A nanobody against a DUF739 family protein from Erysipelotrichales

A methionine sits in a loop near the C-terminus of this target, a DUF739 family protein from Erysipelotrichales, and offers a long, flexible, nonpolar side chain to anything that docks there. A phenylalanine lies a few residues further on, a helix runs alongside, and the polar N-terminal segment borders the site. The binder is a nanobody of 113 residues. All the structures and outcomes here are model predictions, and experiments might tell a different story.

The target sequence is: MSEKEQSSNRSKTNSRELEVEITRKGMTVREIARQMGITEQSFYNKLNNRTEFKASEIQILCDILGLSDMRLFFYKET

The starting nanobody is: DVQLQASGGGSVQAGGSLRLSCVASQNLSTKWLMGWYRQVPGSQRERVALILGDRTAYAGSVEGRFTISRDNAKNSIYLQMNNLKPEDSAVYYCRAGEDREYWGQGTQVTVSS

This is the structural model for those sequences.
């Protein structure tokens, strides 16, 4: 109950911007998912905000993409 | 178990600055998502600033005014708060951990106009 209400630190990914960053690196989802230790389907679920990226996954993905901050994973629209 | 001790709160006039500190009872891990949260009575605790390794994320309402940092040698994370506004008044809590979350006791920040 209280763990679910602690969703304020839950990630929400800017899917469009993440896709742009992946394209800029010239990588495939297969390559990224392999490096993250998850399946391609798991990656798409996270990309589409059906599930959240874990902190370890955010760190790995930021390293892969050369991101200097993690703003796109804590995106808040509205 | 990791114990977090938050400090540095106080009363300040609008436009002023404060620096919050959070000291951990053990070495900080670069794998931990660490940060500062704040809460006013009757509201949910809200995320203010996060740090993971060398990467940060800020709430829009504090971006450009607040800076989160860490000092591994002192087992500490900090929140430098500049240009404070009355709406920044809250109890500020630090958080750290990887799988299990650890929370500090909180430190009160009061900004008067």
């Amino acid at each position: 109950m209280s763990e679910k209400e602690q969703s304020s630190n839950r990630s929400k990914t800017n899917s469009r911007e993440l896709e742009v960053e992946i394209t800029r690196k010239g990588m495939t989802v297969r390559e990224i998912a392999r490096q993250m230790g998850i399946t391609e389907q798991s990656f798409y679920n996270k990309l589409n905000n059906r599930t959240e990226f874990k902190a370890s996954e955010i760190q790995i993905l930021c390293d892969i993409l050369g991101l200097s901050d993690m703003r796109l994973f804590f995106y808040k629209e509205t | 178990d990791v114990q977090l001790q938050a400090s540095g709160g106080g009363s300040v006039q609008a436009g002023g600055s404060l620096r919050l500190s959070c000291v951990a009872s053990q070495n900080l891990s670069t794998k931990w998502l660490m940060g500062w949260y704040r809460q006013v009575p009757g509201s949910q605790r809200e995320r203010v600033a996060l740090i993971l390794g060398d990467r940060t994320a800020y709430a829009g309402s504090v971006e450009g005014r607040f800076t989160i940092s860490r000092d591994n040698a002192k087992n500490s994370i900090y929140l430098q708060m500049n240009n404070l506004k009355p709406e920044d008044s809250a109890v500020y809590y630090c958080r750290a951990g990887e799988d299990r979350e650890y929370w500090g006791q909180g430190t009160q920040v009061t900004v008067s106009s």

Residues are numbered sequentially along each chain, without an antibody numbering scheme. At the outset, the nanobody's Leu33 in CDR1 and Ala57 in CDR2 lie against the target's Met70 and Phe74, while its Leu52 and Arg55, both in CDR2, reach the helix and the loop that follows it. Each design is made from the best one so far, the parent, and is compared with it. Substitutions always refer to the nanobody.

The first design, L33V in CDR1, is a far poorer predicted binder than the parent. Leucine here touches the target's Met70 and Phe74, and with valine the nanobody has no reliable placement, so there are no new contacts to inspect. Valine is a carbon shorter and branches next to the backbone, and it may fall short of that nonpolar pair when the rest of the interface is unchanged.

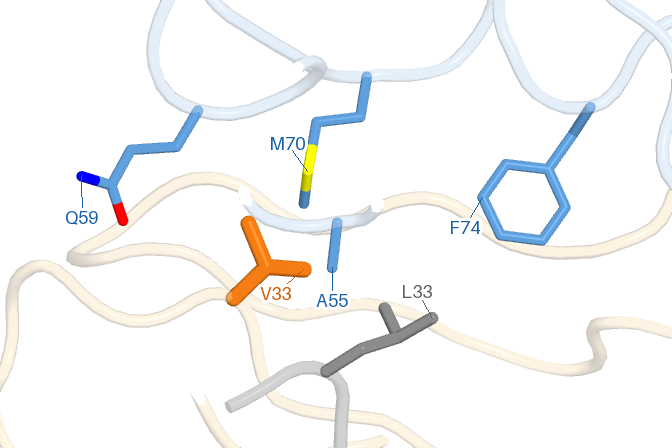
Close-up of L33V, with the old side chain in gray, the new one in orange and the target's Ala55, Gln59, Met70 and Phe74 in blue. Dashes in these pictures mark polar contacts in a single prediction; the text follows the consensus of the predictions, so the two can differ.

L52A, in CDR2, ranks far worse. The parent's leucine nestles among the target's Ala55, Ile58, Gln59 and Met70, bridging helix and loop. The alanine variant cannot be docked with confidence. Trimming the side chain to a methyl group presumably leaves a gap that nothing else in this design fills.

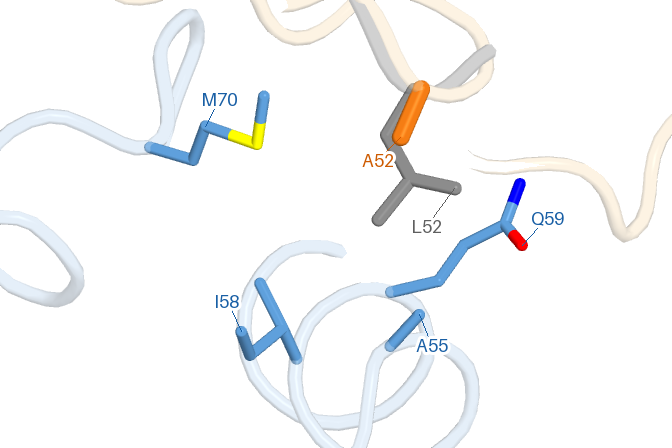
L52A overlaid on the parent's pose, with the target's Ala55, Ile58, Gln59 and Met70.

A design combining L33G, L50E, R55Y and R95K comes out far behind in the prediction, with no dependable pose. It removes the leucine that meets the target's Met70 and Phe74, and puts a carboxylate where Leu50 of CDR2 lay against Phe74. It also replaces Arg55, which formed a salt bridge to the target's Asp63, and Arg95 of CDR3, which only grazed the target's Asn9. The loss of nonpolar surface is a plausible cause, but the effect cannot be assigned to any one substitution.

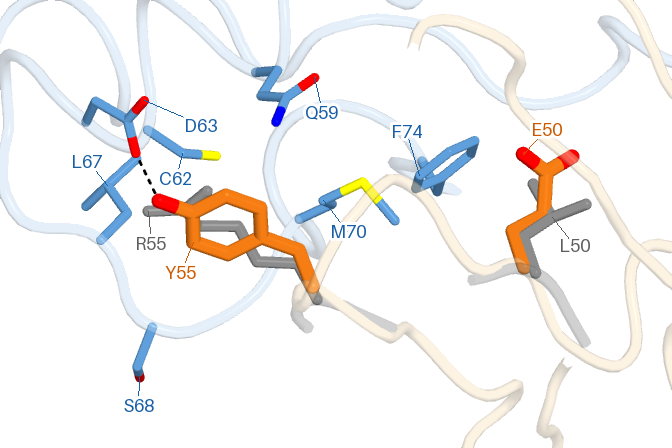
R55Y and L50E, shown with target residues including Cys62, Asp63, Met70 and Phe74.

With T56S in CDR2, affinity is expected to drop sharply, and the binding mode becomes uncertain. The nanobody's Thr56 makes a main-chain to main-chain hydrogen bond with the target's Met70, which serine could make equally well, so the contacts do not explain the result. Threonine's branched side chain favors an extended backbone and may help hold this stretch in shape.

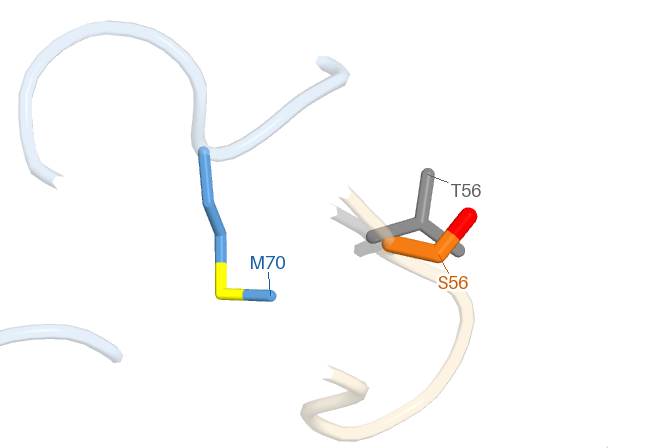
T56S beside the target's Met70.

T30I, in CDR1, ranks about level with the parent. Threonine and isoleucine both make a backbone hydrogen bond to the target's Gln59. Since that bond does not need the side chain, it is reasonable that exchanging a hydroxyl for more hydrocarbon changes little. The substitution is not carried forward.

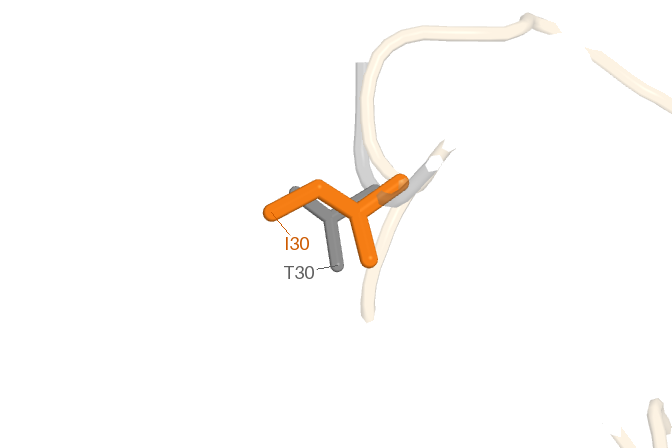
Close-up of T30I, with no target residue near enough to be drawn.

L52M gives a much poorer predicted binder. Methionine is about as large as leucine and also nonpolar, yet the leucine's fit against the target's Ala55, Ile58, Gln59 and Met70 gives way to an unresolved pose. This suggests that shape matters here as well as hydrophobicity, with a long, flexible chain standing in badly for a compact, forked one.

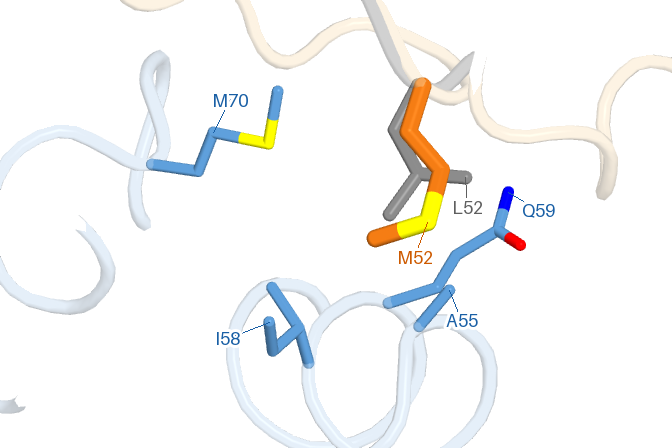
L52M placed on the parent's pose, among the target's Ala55, Ile58, Gln59 and Met70.

Next door in CDR2, G53F is expected to reduce affinity greatly. The glycine only brushes the target's Gln59, and the phenylalanine variant finds no convincing position on the target. With the neighboring side chains and the docking angle as they are in this parent, there may be no room for a ring.

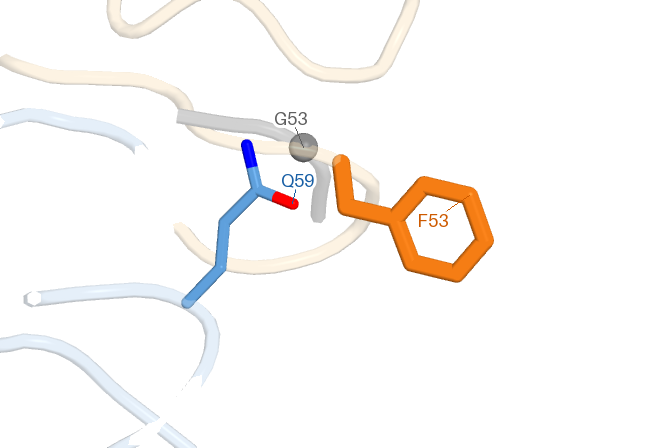
G53F next to the target's Gln59.

L33D falls far behind the parent in the prediction and leaves the pose undetermined. Aspartate brings a negative charge to the spot where leucine met the target's Met70 and Phe74. Neither of these can compensate a carboxylate for the water it would have to shed, so the chemistry looks mismatched, and the side chain is shorter too.

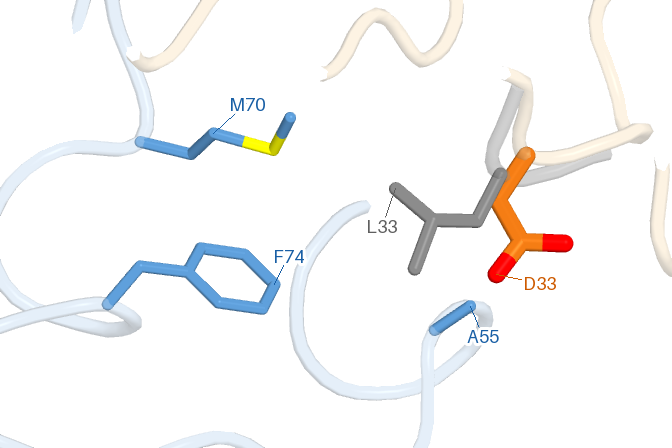
L33D superimposed on the parent's pose, with the target's Ala55, Met70 and Phe74.

The design with A57D in CDR2 ranks worse, though less drastically. Alanine sits against the target's Met70 and Phe74, whereas aspartate keeps only Met70. The backbone hydrogen bonds from the nanobody's Thr30 to the target's Gln59 and from its Thr56 to Met70 also disappear. A charge at the edge of the nonpolar patch seems to unsettle the interface well beyond its own position.

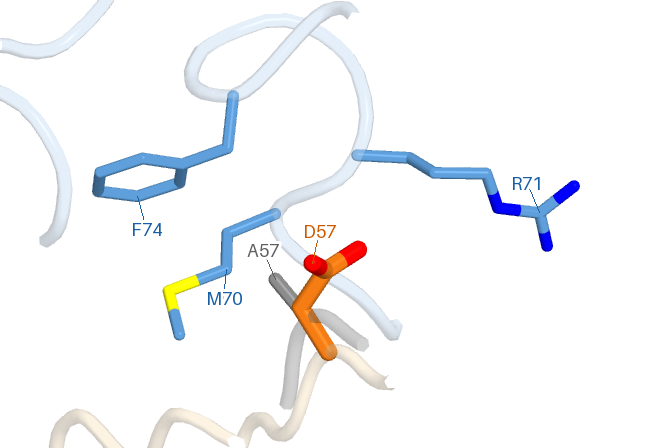
A57D with the target's Met70, Arg71 and Phe74.

For L50I in CDR2, the predicted binding is far poorer. Leucine rests on the target's Phe74, and its isomer yields no trustworthy complex. The two differ only in where the side chain branches, so bulk close to the backbone may be the trouble, either against the target or within the nanobody. The contacts alone cannot settle this.

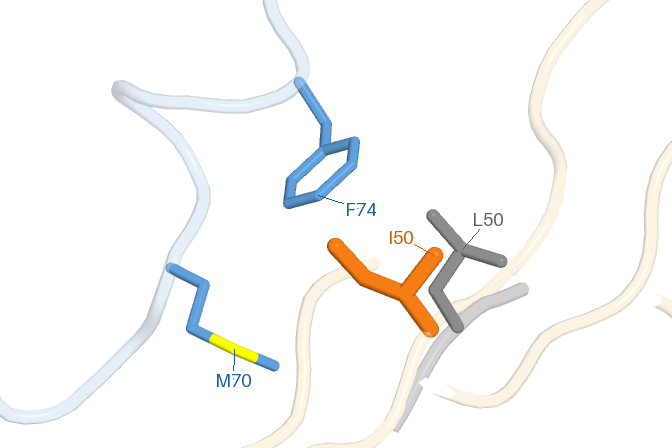
L50I near the target's Met70 and Phe74.

K31R and L33A in CDR1, together with G97L and E98N in CDR3, rank far worse, and the docking is again unreliable. In the parent, Lys31 just skims the target's Gln59, and the two CDR3 residues make no lasting contact. Leu33 is the only one of the four with a substantial footprint, on the target's Met70 and Phe74. Its loss is the natural suspect, although this design does not isolate it.

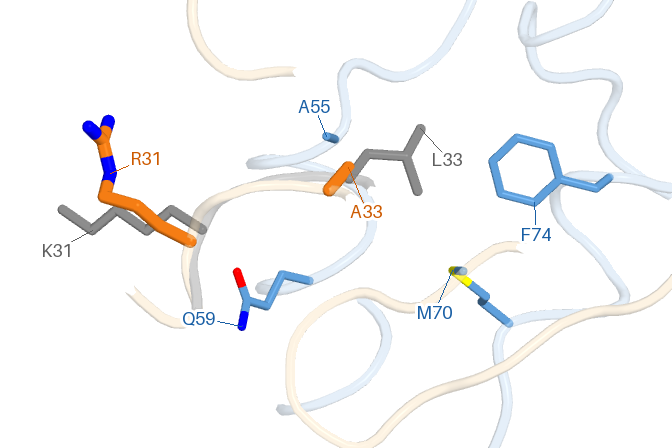
L33A and K31R laid onto the parent's pose, with the target's Ala55, Gln59, Met70 and Phe74.

R55L, in CDR2, is expected to enhance affinity. The arginine lay along the target's Cys62, Ser68, Asp69 and Met70, with a salt bridge to Asp63 and a hydrogen bond to the backbone of Leu67. Leucine gives up both polar interactions but keeps the packing and extends it to the target's Gln59. Elsewhere, the salt bridge between the nanobody's framework Glu63 and the target's Arg71 is lost. The useful part of the arginine was apparently its hydrocarbon stem, and leucine supplies similar surface with less flexibility and no charge to desolvate. This design becomes the parent.

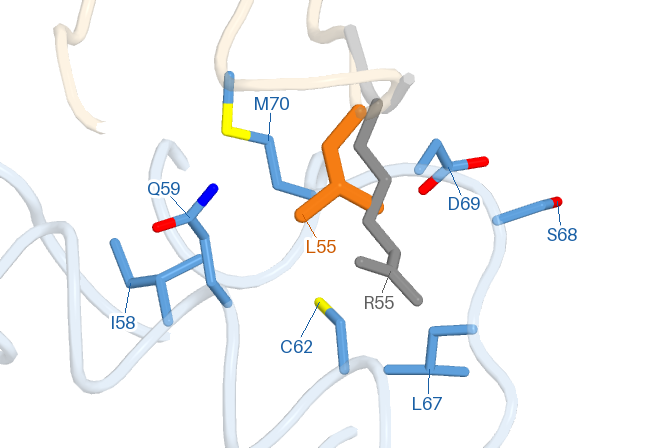
R55L with target residues including Gln59, Cys62, Ser68, Asp69 and Met70.

On the new parent, L52A comes out far behind in the prediction. This time there is a pose to examine, and it has shifted. Alanine retains the target's Met70 but loses Ala55, Ile58 and Gln59, and the nanobody's Leu33 lifts off Phe74. The framework picks up contacts with the target's N-terminal segment: Tyr37 hydrogen-bonds to the backbone of Asn9, and Arg45 touches Met1 and Asn9. These evidently do not make up for letting go of the helix.

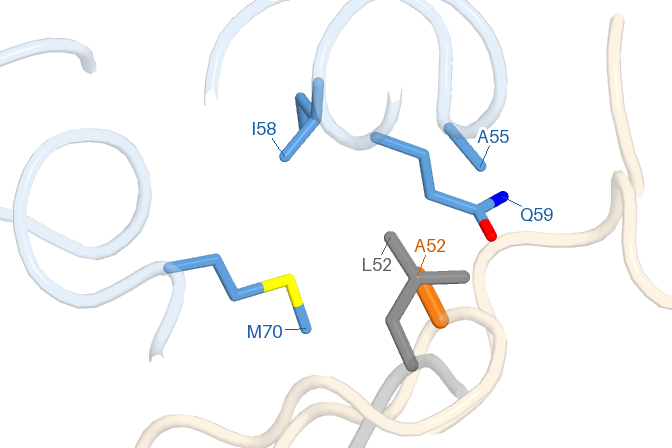
L52A with the target's Ala55, Ile58, Gln59 and Met70.

L55I is expected to reduce affinity by a wide margin. Leucine spans the target's Gln59, Cys62, Ser68, Asp69 and Met70, while isoleucine gives no well-defined complex. Both arginine and leucine are unbranched at the first side-chain carbon, so a branch there may clash or strain this part of CDR2. Being nonpolar is not sufficient.

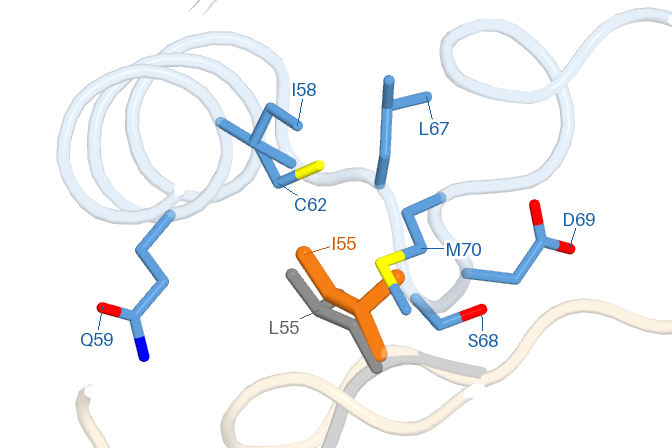
L55I overlaid on the parent's pose, with target residues including Gln59, Cys62, Asp69 and Met70.

E98D in CDR3 leaves predicted binding essentially unchanged. Neither glutamate nor aspartate holds a persistent contact with the target, and the negative charge is preserved, so little effect would be expected. The parent keeps its glutamate.

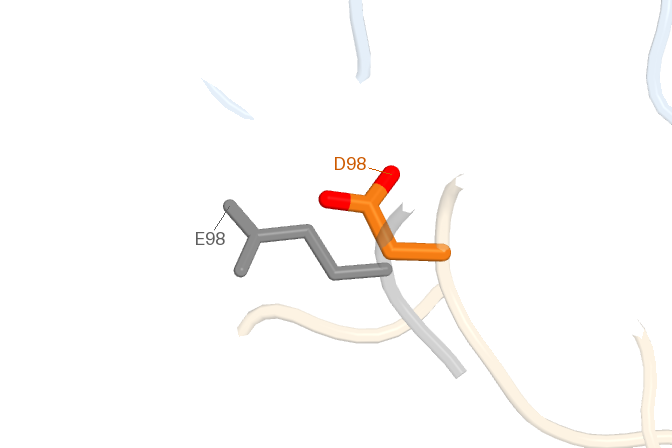
Close-up of E98D, which has no target residue close enough to show.

L33V, L50G, L52A and G53W together give a better predicted binder, in a shifted pose. Val33 now rests on the target's Ala55 instead of Met70 and Phe74, and Gly50 has only glancing contact with that pair. Ala52 reaches the target's Ala55, Ile58 and Met70, and Trp53 lies against Gln59. The nanobody's Lys31 gains a main-chain hydrogen bond with Ala55, and its Tyr37 meets the target's Arg10 and hydrogen-bonds to the backbone of Ser11. In exchange, its Thr30 loses the bond to Gln59, and its Leu55 leaves Gln59 and Ser68.

L33V and L52A each ranked far worse alone, as did a ring at position 53, so the substitutions appear to depend on their context. One reading is that shrinking three leucines together lets the helix settle closer, at an angle that accommodates tryptophan. No single substitution can take the credit, and all four pass into the new parent.

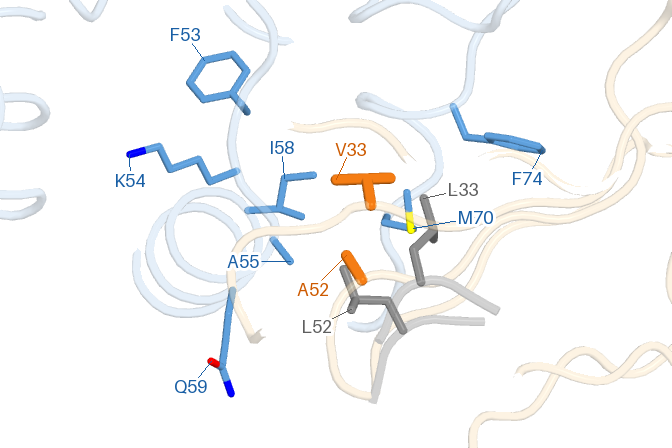
L52A and L33V with target residues including Ala55, Ile58, Gln59, Met70 and Phe74.

E98K, in CDR3, ranks far worse and cannot be placed reliably. In this parent the glutamate only just reaches the target's Glu52, and lysine might seem the better partner, so the contacts do not account for the result. Since aspartate was tolerated on the previous parent, the negative charge may matter to CDR3 itself, perhaps by balancing nearby arginines.

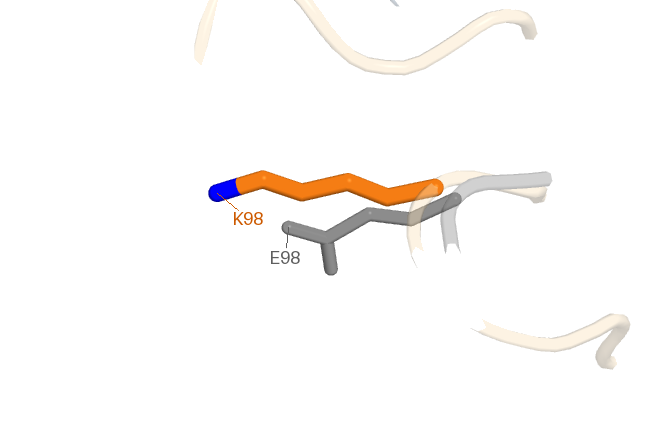
E98K laid onto the parent's pose, with no target residue within drawing range.

The combination of W32Y in CDR1, W53T and T56I in CDR2, and E98K in CDR3 is a far poorer predicted binder, without a credible pose. It alters Trp32, which grazed the target's Ala55, removes the indole from Gln59, and changes the residue whose backbone pairs with Met70. E98K was already very damaging alone on this parent, so little can be concluded about the other three.

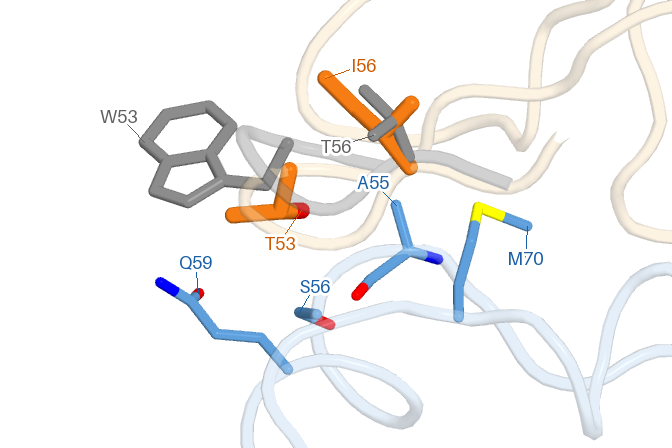
W53T and T56I superimposed on the parent's pose, with the target's Ala55, Ser56, Gln59 and Met70.

The best design overall carries L33V, L50G, L52A, G53W and R55L. It ranks far better than the starting nanobody, and its modelled interface is of moderate confidence.

Its sequence is: DVQLQASGGGSVQAGGSLRLSCVASQNLSTKWVMGWYRQVPGSQRERVAGIAWDLTAYAGSVEGRFTISRDNAKNSIYLQMNNLKPEDSAVYYCRAGEDREYWGQGTQVTVSS

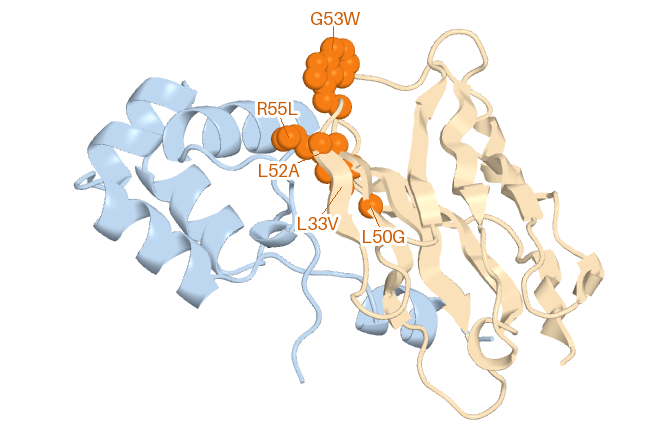
The whole final complex, with the target in pale blue, the nanobody in pale orange and the side chains that differ from the start as orange spheres.

What the predictions favor is close, uncharged packing over the target's Met70 and Phe74 and the helix face formed by Ala55, Ile58, Gln59 and Cys62. CDR2 carries most of it. Position 55 does best with leucine, position 57 with a small nonpolar side chain, and position 56 with threonine, its backbone paired to Met70. Positions 33, 50, 52 and 53 are best treated as a set: three leucines and a glycine suit the starting pose, while valine, glycine, alanine and tryptophan together are preferred in the shifted one.

Polar contacts line the rim of the final model. The backbones of the nanobody's Thr30 and Lys31 bond to those of the target's Ser56 and Ala55. Its Tyr37 touches Phe74 and hydrogen-bonds to Ser11, and its Glu63 and Arg95 form salt bridges with the target's Arg71 and Glu52, though none of these three was varied alone. The predictions argue against acidic side chains facing the nonpolar patch, isoleucine at positions 50 and 55, lysine at position 98, and shrinking or enlarging one central side chain without adjusting its neighbors.